User: The target is an SRPBCC family protein.

Target sequence: MTVHYVKPAIAVFDATPERLFQYMSAGNHRHLAFKSHRLAGVAGNVVTLDAEVYNPDGTTFAMQVEHTLDPPRGIETRLTGGAFDGARFTHSYTPMGGRTKVDLEGDFPALPGMSDADTLKMIDGFFGVIFAEDTATLRHWS

Starting binder sequence: SYEKKDEKVYKEYMKFLGKVLFSENFELALEGVMVLVDLVIAVKNGEKPSKELEKRKEEKEKKVEKDFPEFKKIVDIILS

Backbone model:
């Protein structure tokens, strides 16, 4: 069973869609929860990464991240492993006069023992944190 | 070096995130996340935080103290 998540304007970045796409698709693009990631494969516009992700207790779990690139309009991502095993979502980039609006939509696995409302809250919180990290990192990105 | 702190920072950061996900003060916490990233980047580059970043750090530590006491703990680890 899946929950459908839709969040228009989940973030607005101080960058053009082209620059934002270059940042989001960069090989060194990384979040604090990711201990490591490495390129596992490239097939056309599909990039696959193998990642180690931290649990709250400091141990790690493996996750595969598959990005289908549509420059500069967006990226579709599929996750394998972890809490969101089987999740598939798209973040779409729309120009806003030198800035970029990001819209996010996707399907996520229902989490065991959690209501759909709480699952949607957790997804909303997760991406809120992810895009806050990106906002700060992009200011340092050349 | 930051690499020696890496696991300890991420452990505390994940505890912080667990509180953030269901917090009524979620947007305040997101402002804190941006400060933490700026600090991590400065340390990874072997740089002292700028005077402006130090000011933002202190302001966020005070603003989040009640709801997210973990924030200062993470800052202290990053800068130690």
């Amino acid at each position: 069973m899946t929950v459908h998540y839709v969040k228009p304007a989940i973030a607005v970045f101080d960058a053009t869609p082209e620059r934002l796409f270059q940042y989001m698709s960069a090989g060194n693009h990384r979040h604090l929860a990711f201990k490591s990631h490495r390129l596992a494969g490239v097939a056309g516009n599909v990039v696959t990464l193998d990642a180690e992700v931290y649990n709250p207790d400091g141990t790690t779990f493996a996750m595969q991240v598959e990005h289908t690139l549509d420059p500069p309009r967006g990226i579709e991502t599929r996750l394998t492993g972890g809490a969101f095993d089987g999740a598939r979502f798209t973040h779409s980039y729309t120009p806003m006069g030198g800035r970029t609006k990001v819209d996010l939509e996707g399907d996520f696995p229902a989490l065991p023992g959690m209501s759909d409302a709480d699952t949607l809250k957790m997804i909303d919180g997760f991406f809120g944190v992810i895009f806050a990290e990106d906002t700060a990192t992009l200011r340092h990105w050349s | 070096s930051y690499e020696k702190k890496d696991e300890k920072v991420y452990k505390e950061y994940m505890k912080f995130l667990g509180k953030v996900l269901f917090s009524e003060n979620f947007e305040l916490a997101l402002e804190g996340v941006m400060v933490l990233v700026d600090l991590v980047i400065a340390v990874k580059n072997g740089e002292k935080p700028s005077k402006e970043l130090e000011k933002r750090k202190e302001e966020k530590e005070k603003k989040v103290e009640k709801d997210f006491p973990e924030f200062k703990k993470i800052v202290d680890i990053i800068l130690s």

Model: All structures and binding outcomes here are predictions from modeled complexes, not measurements.

User: Can you tell me whether the binder mutations M14N and L30H together damage the interface?

Model: Yes, predicted binding suffers, so the starting design remains the current lead. M14, in the binder's first helix, lies against target A33, Y54, N55 and P56. Asparagine hydrogen-bonds to the backbone of target L32 but gives up N55 and P56. In the second helix, H30 keeps leucine's contact with target A132 while losing G128 and V129. Reduced nonpolar contact may be the cost, though neither mutation can be blamed alone.

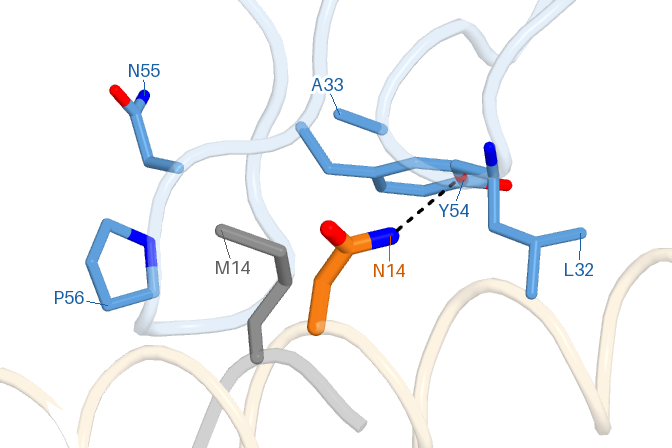
M14N beside target L32, A33, Y54, N55 and P56, with the old side chain gray, the new one orange and target residues blue. Dashes in these pictures mark polar contacts in a single prediction; the description keeps to bonds found in a majority of the models.

User: Before I put F26K on the order sheet, does it hurt binding?

Model: No, it is predicted to help, and F26K joins the current lead. In the second helix, F26 rests against target G125 and G128. Lysine keeps the G125 contact and forms a salt bridge with target D124, while binder F22 gains contact with target D118. A positive charge probably suits this acidic neighborhood better than an aromatic ring.

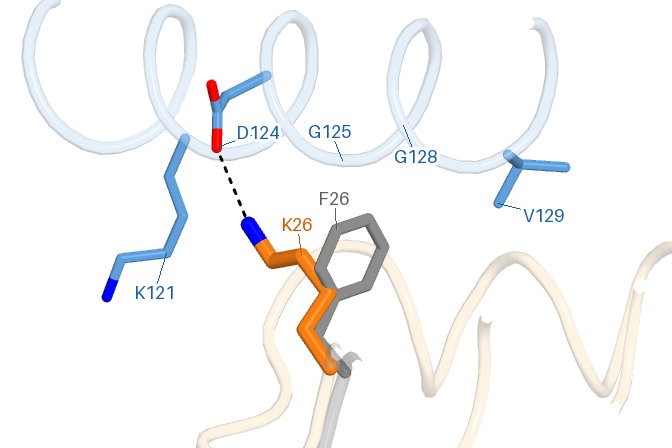
F26K with target K121, D124, G125 and G128.

User: Could L30W weaken the interaction with the target?

Model: Yes, it is expected to weaken it, so L30 stays. Tryptophan still meets target G128 and V129 but loses A132, although binder K26 gains a hydrogen bond to the backbone of target K121. The broad ring may fit this stretch of target helix less well than leucine.

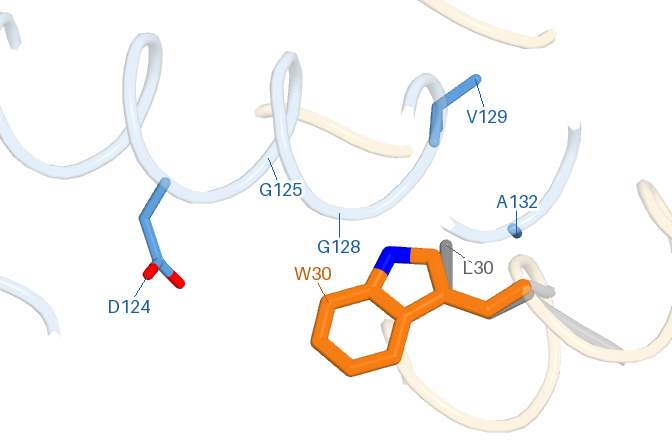
L30W near target G128, V129 and A132.

User: Would K26S with V33A damage the interface?

Model: Yes, predicted binding suffers badly, and the pair is dropped. Serine loses lysine's salt bridge to target D124 and its contact with G125. Binder V33 sits against target A132 and E133, whereas alanine only grazes V129 and A132. The binder's loop also loses contacts, from L21 to target M122 and from F22 to target D118. Both side chains get shorter, and this step cannot separate their effects.

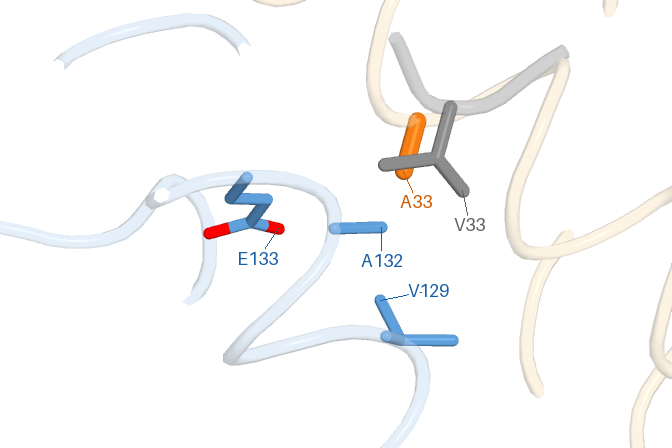
V33A facing target V129, A132 and E133.

User: Before I order E7S with D38Y, do they hurt binding?

Model: Yes, modeled binding is far worse, so neither is kept. Binder position 7 only brushes target Y54 with either side chain. D38, in the second helix, forms a salt bridge with target R139 and a hydrogen bond with H140; tyrosine replaces these with packing against A136 and H140. Losing the charge pair is the likelier cause, though D38Y is not tested alone.

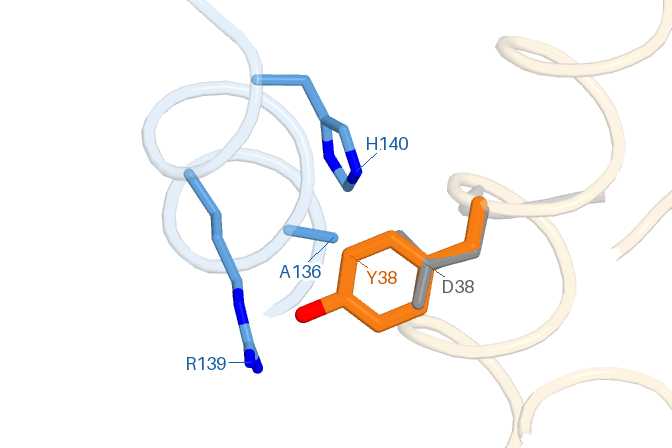
D38Y with target A136, R139 and H140.

User: Could L21P weaken the interaction?

Model: Unlikely; it is predicted to strengthen it greatly, and L21P enters the current lead. In the loop between the binder's first two helices, L21 touches target M122, G125 and F126. Proline keeps M122 and G125. Binder V20 gains target V129, while K26 loses target G125. These contacts hardly explain so large a gain, but proline restricts the backbone and may hold the loop in a favorable shape.

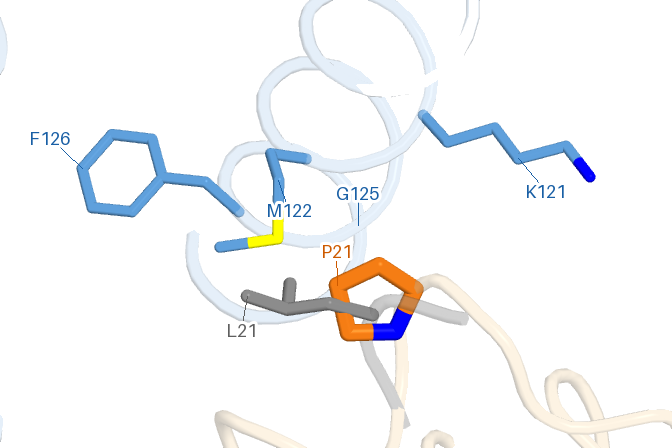
L21P beside target K121, M122, G125 and F126.

User: Can you tell me whether L30Y damages the interface?

Model: Yes, computed binding falls sharply, and leucine stays. Tyrosine leaves target G128 and V129 for A132 and T135, hydrogen-bonding to T135. The binder's first helix gains some contacts, but Y13, V20 and P21 lose packing against target E133, V129 and M122, respectively. As with tryptophan, a large ring seems to fit poorly, perhaps shifting how the binder sits.

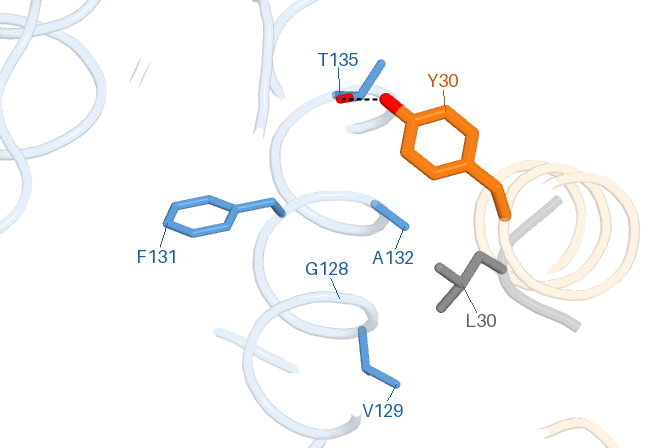
L30Y among target G128, V129, F131, A132 and T135.

User: Before Y10M and Y13V go on the order sheet, do they hurt binding?

Model: No, the pair is essentially neutral in the prediction, and the current lead stands. In the first helix, Y10 hydrogen-bonds to target R30 and touches L32, K35 and Y54; methionine retains only Y54. Binder Y13 lies against target L32 and E133 and hydrogen-bonds to E133, while valine merely skims L32. Binder K26 gains a hydrogen bond to target D124's backbone, but the contacts do not really explain why the losses are tolerated.

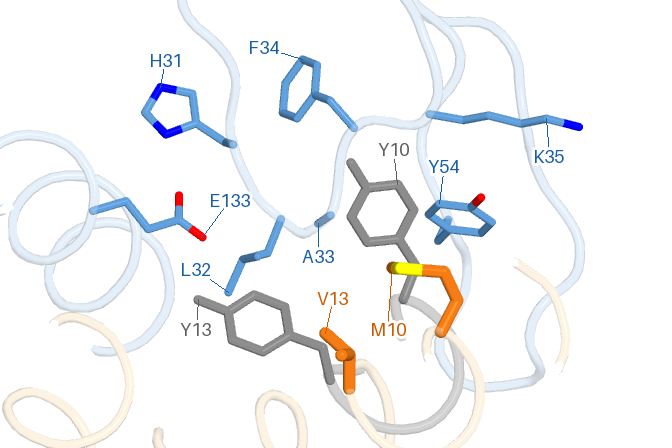
Y10M and Y13V with target L32, K35, Y54 and E133.

User: Could Y10Q with V40I weaken the interaction?

Model: Unlikely; predicted binding improves, and both mutations join the current lead. Glutamine gives up tyrosine's hydrogen bond to target R30 but bonds to Y54 and the backbone of L32 and F34. In the second helix, I40 settles against target L32, which valine scarcely reaches. An amide suits exposed backbone, and a longer nonpolar side chain suits leucine, so either or both may contribute.

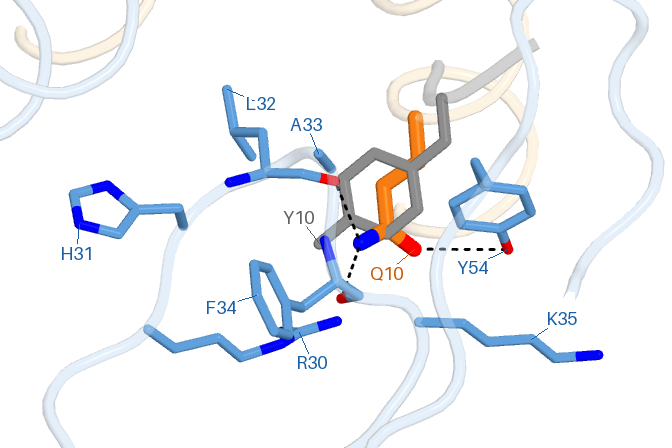
Y10Q near target R30, L32, F34 and Y54.

User: Would V33S damage the interface?

Model: No, modeled binding holds, though the current lead keeps valine. V33 contacts target V129, A132 and E133, while serine only brushes V129 and A132. Close packing here appears dispensable, which suggests that K26S may account for much of the earlier loss with V33A.

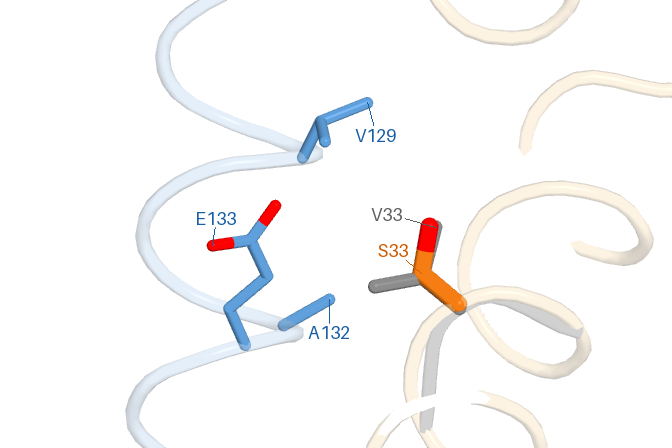
V33S facing target V129, A132 and E133.

User: Before I order K63A, does it hurt binding?

Model: No, it is predicted to be neutral and is not carried forward. Position 63 lies in the binder's third helix, where neither lysine nor alanine makes lasting contact with the target, which probably explains the indifference.

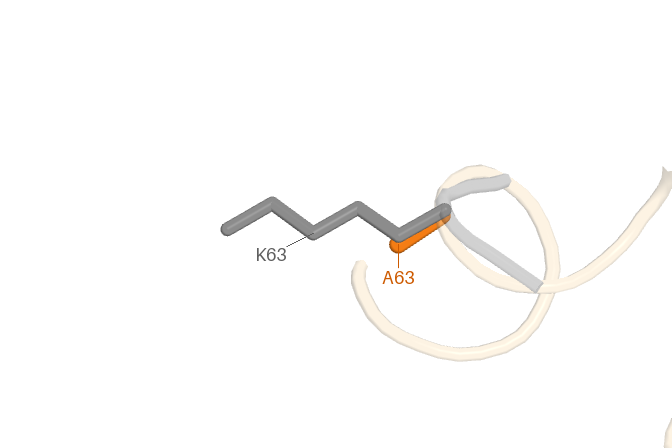
K63A, with no target residue close enough to draw.

User: Could M34E weaken the interaction?

Model: Unlikely; it is expected to stay similar, so M34 remains. Both side chains reach from the second helix to target A132, T135 and A136, and glutamate adds a salt bridge with R139. The cost of drawing a charged group partly out of water may offset that attraction.

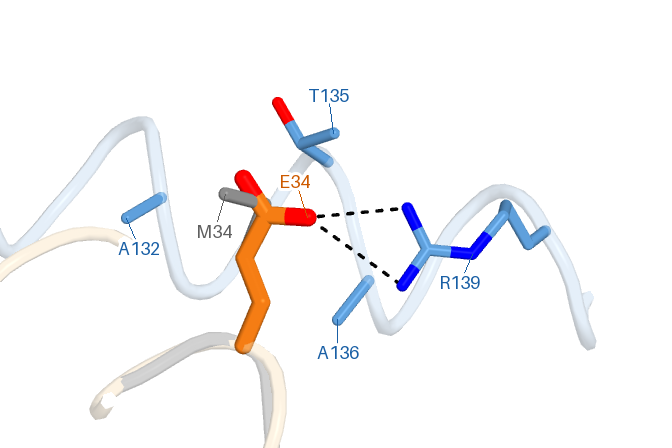
M34E with target A132, T135, A136 and R139.

User: Can you tell me whether L17F damages the interface?

Model: No, predicted binding holds, leaving the current lead unchanged. L17, in the first helix, touches target V129, and phenylalanine reaches F126 as well. Binder P21 also gains target F126, but Q10 loses its hydrogen bond to target Y54 and M14 loses target P56. The gains and losses may cancel.

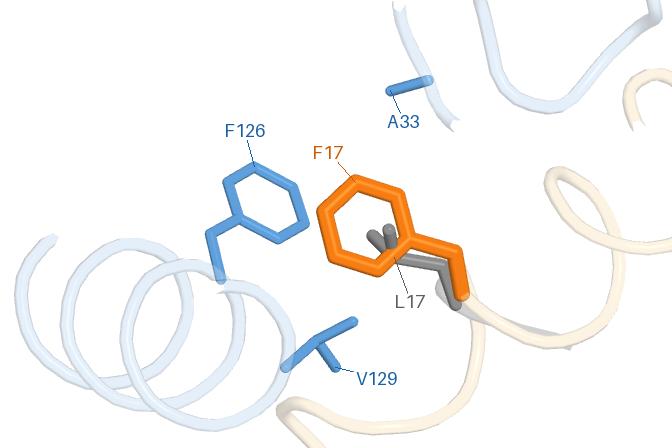
L17F beside target A33, F126 and V129.

User: Before I add E7D to the order, does it hurt binding?

Model: No, the computed effect is essentially neutral, and E7 stays. Aspartate hydrogen-bonds to target Y54, which glutamate only grazes, while binder Q10 loses its own bond to that tyrosine. This looks like an exchange of partners with no net benefit.

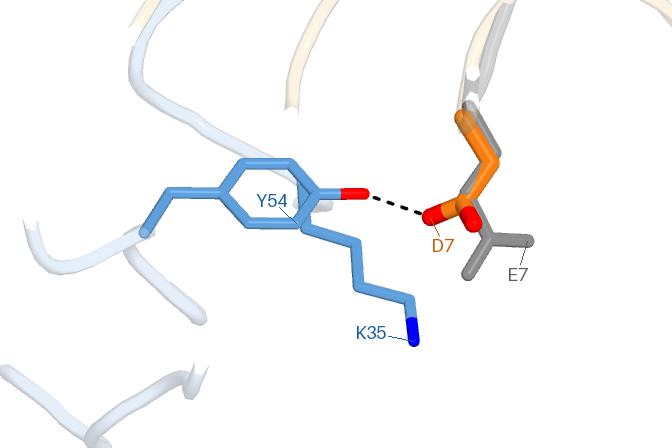
E7D near target K35 and Y54.

User: Could Y13K weaken the interaction?

Model: Yes, it is predicted to weaken it severely, so Y13 is retained. Tyrosine spans target L32, V129 and E133 and hydrogen-bonds to E133. Lysine keeps L32 and forms a salt bridge with E133, but loses V129. Binder Q10 also loses its hydrogen bonds to target L32, F34 and Y54. Since valine is tolerated at 13 alongside Y10M, the harm may come from the added charge or the disturbance to Q10, more than from losing the ring.

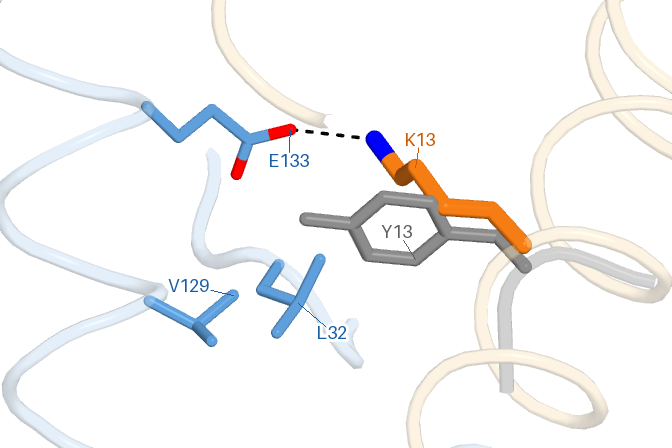
Y13K with target L32, V129 and E133.

User: Would L17V with V64L damage the interface?

Model: No, binding is expected to hold, and the current lead stays as it is. Valine preserves leucine's contact with target V129, and binder position 64, in the third helix, has no persistent target contact either way. Position 17 seems to accept nonpolar side chains of several sizes.

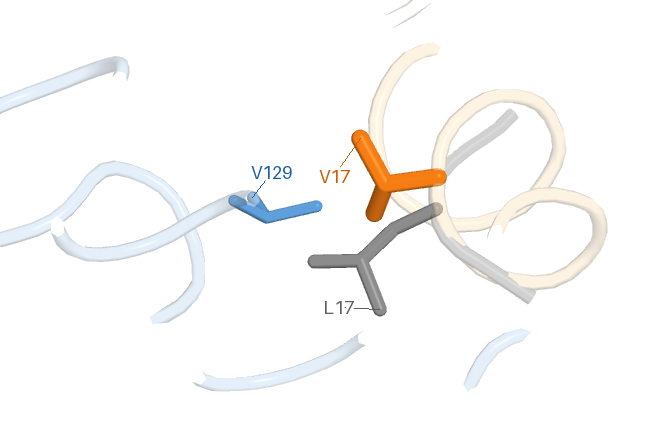
L17V beside target V129.

User: Before I order F22S with V33Y, do they hurt binding?

Model: Yes, predicted binding suffers heavily, and neither is adopted. In the binder's loop, F22 lies across target D118, K121 and M122, all of which serine loses. Tyrosine at 33 keeps target V129 but loses A132 and E133, and binder P21 loses target G125. The cause could be lost loop packing, crowding by tyrosine, or both.

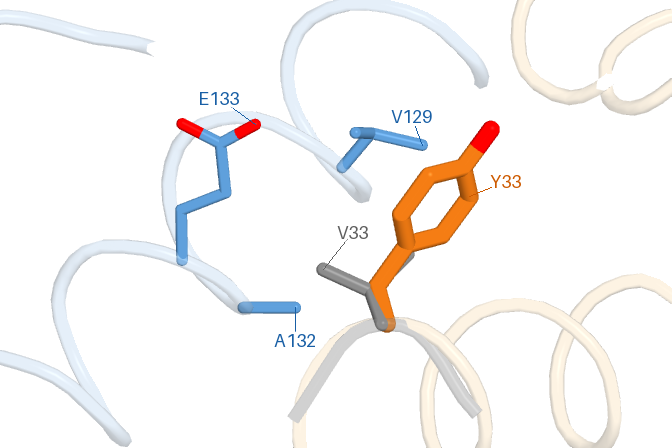
V33Y facing target V129, A132 and E133.

User: Which design comes out best overall?

Model: The one carrying Y10Q, L21P, F26K and V40I. It is predicted to bind far better than the start, and its interface is modeled with confidence.

Final binder sequence: SYEKKDEKVQKEYMKFLGKVPFSENKELALEGVMVLVDLIIAVKNGEKPSKELEKRKEEKEKKVEKDFPEFKKIVDIILS

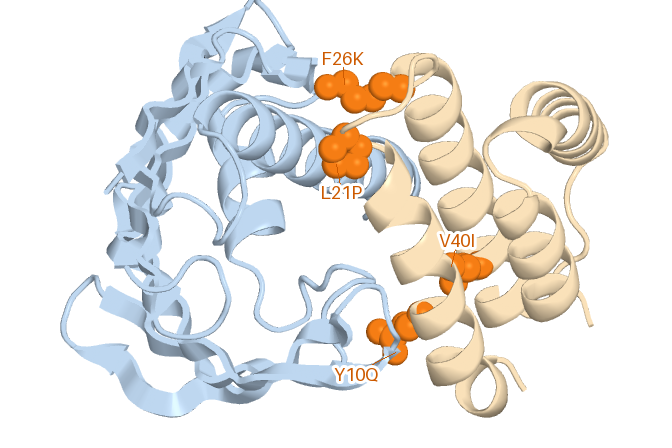
The whole final complex, with the target pale blue, the binder pale orange and side chains that differ from the start as orange spheres.

User: What does this target want from a binder?

Model: The predictions favor proline at binder position 21, against target M122 and G125, lysine at 26 to pair with target D124, and leucine at 30 over target G128 and V129. Each is supported by a step with a single mutation. On the evidence of paired mutations, they also favor glutamine at 10 for the target's loop backbone, isoleucine at 40 beside target L32, methionine at 14 near target Y54, phenylalanine at 22 against target M122, and aspartate at 38 facing target R139 and H140.

Tyrosine suits binder position 13, while 17 accepts varied nonpolar residues, and 7, 33, 34, 63 and 64 allow some latitude. The predictions argue against large rings at 30, lysine at 13 and, less certainly, serine at 22 or 26. They also suggest that a new salt bridge or hydrogen bond is not enough on its own, and needs weighing against the contacts it displaces.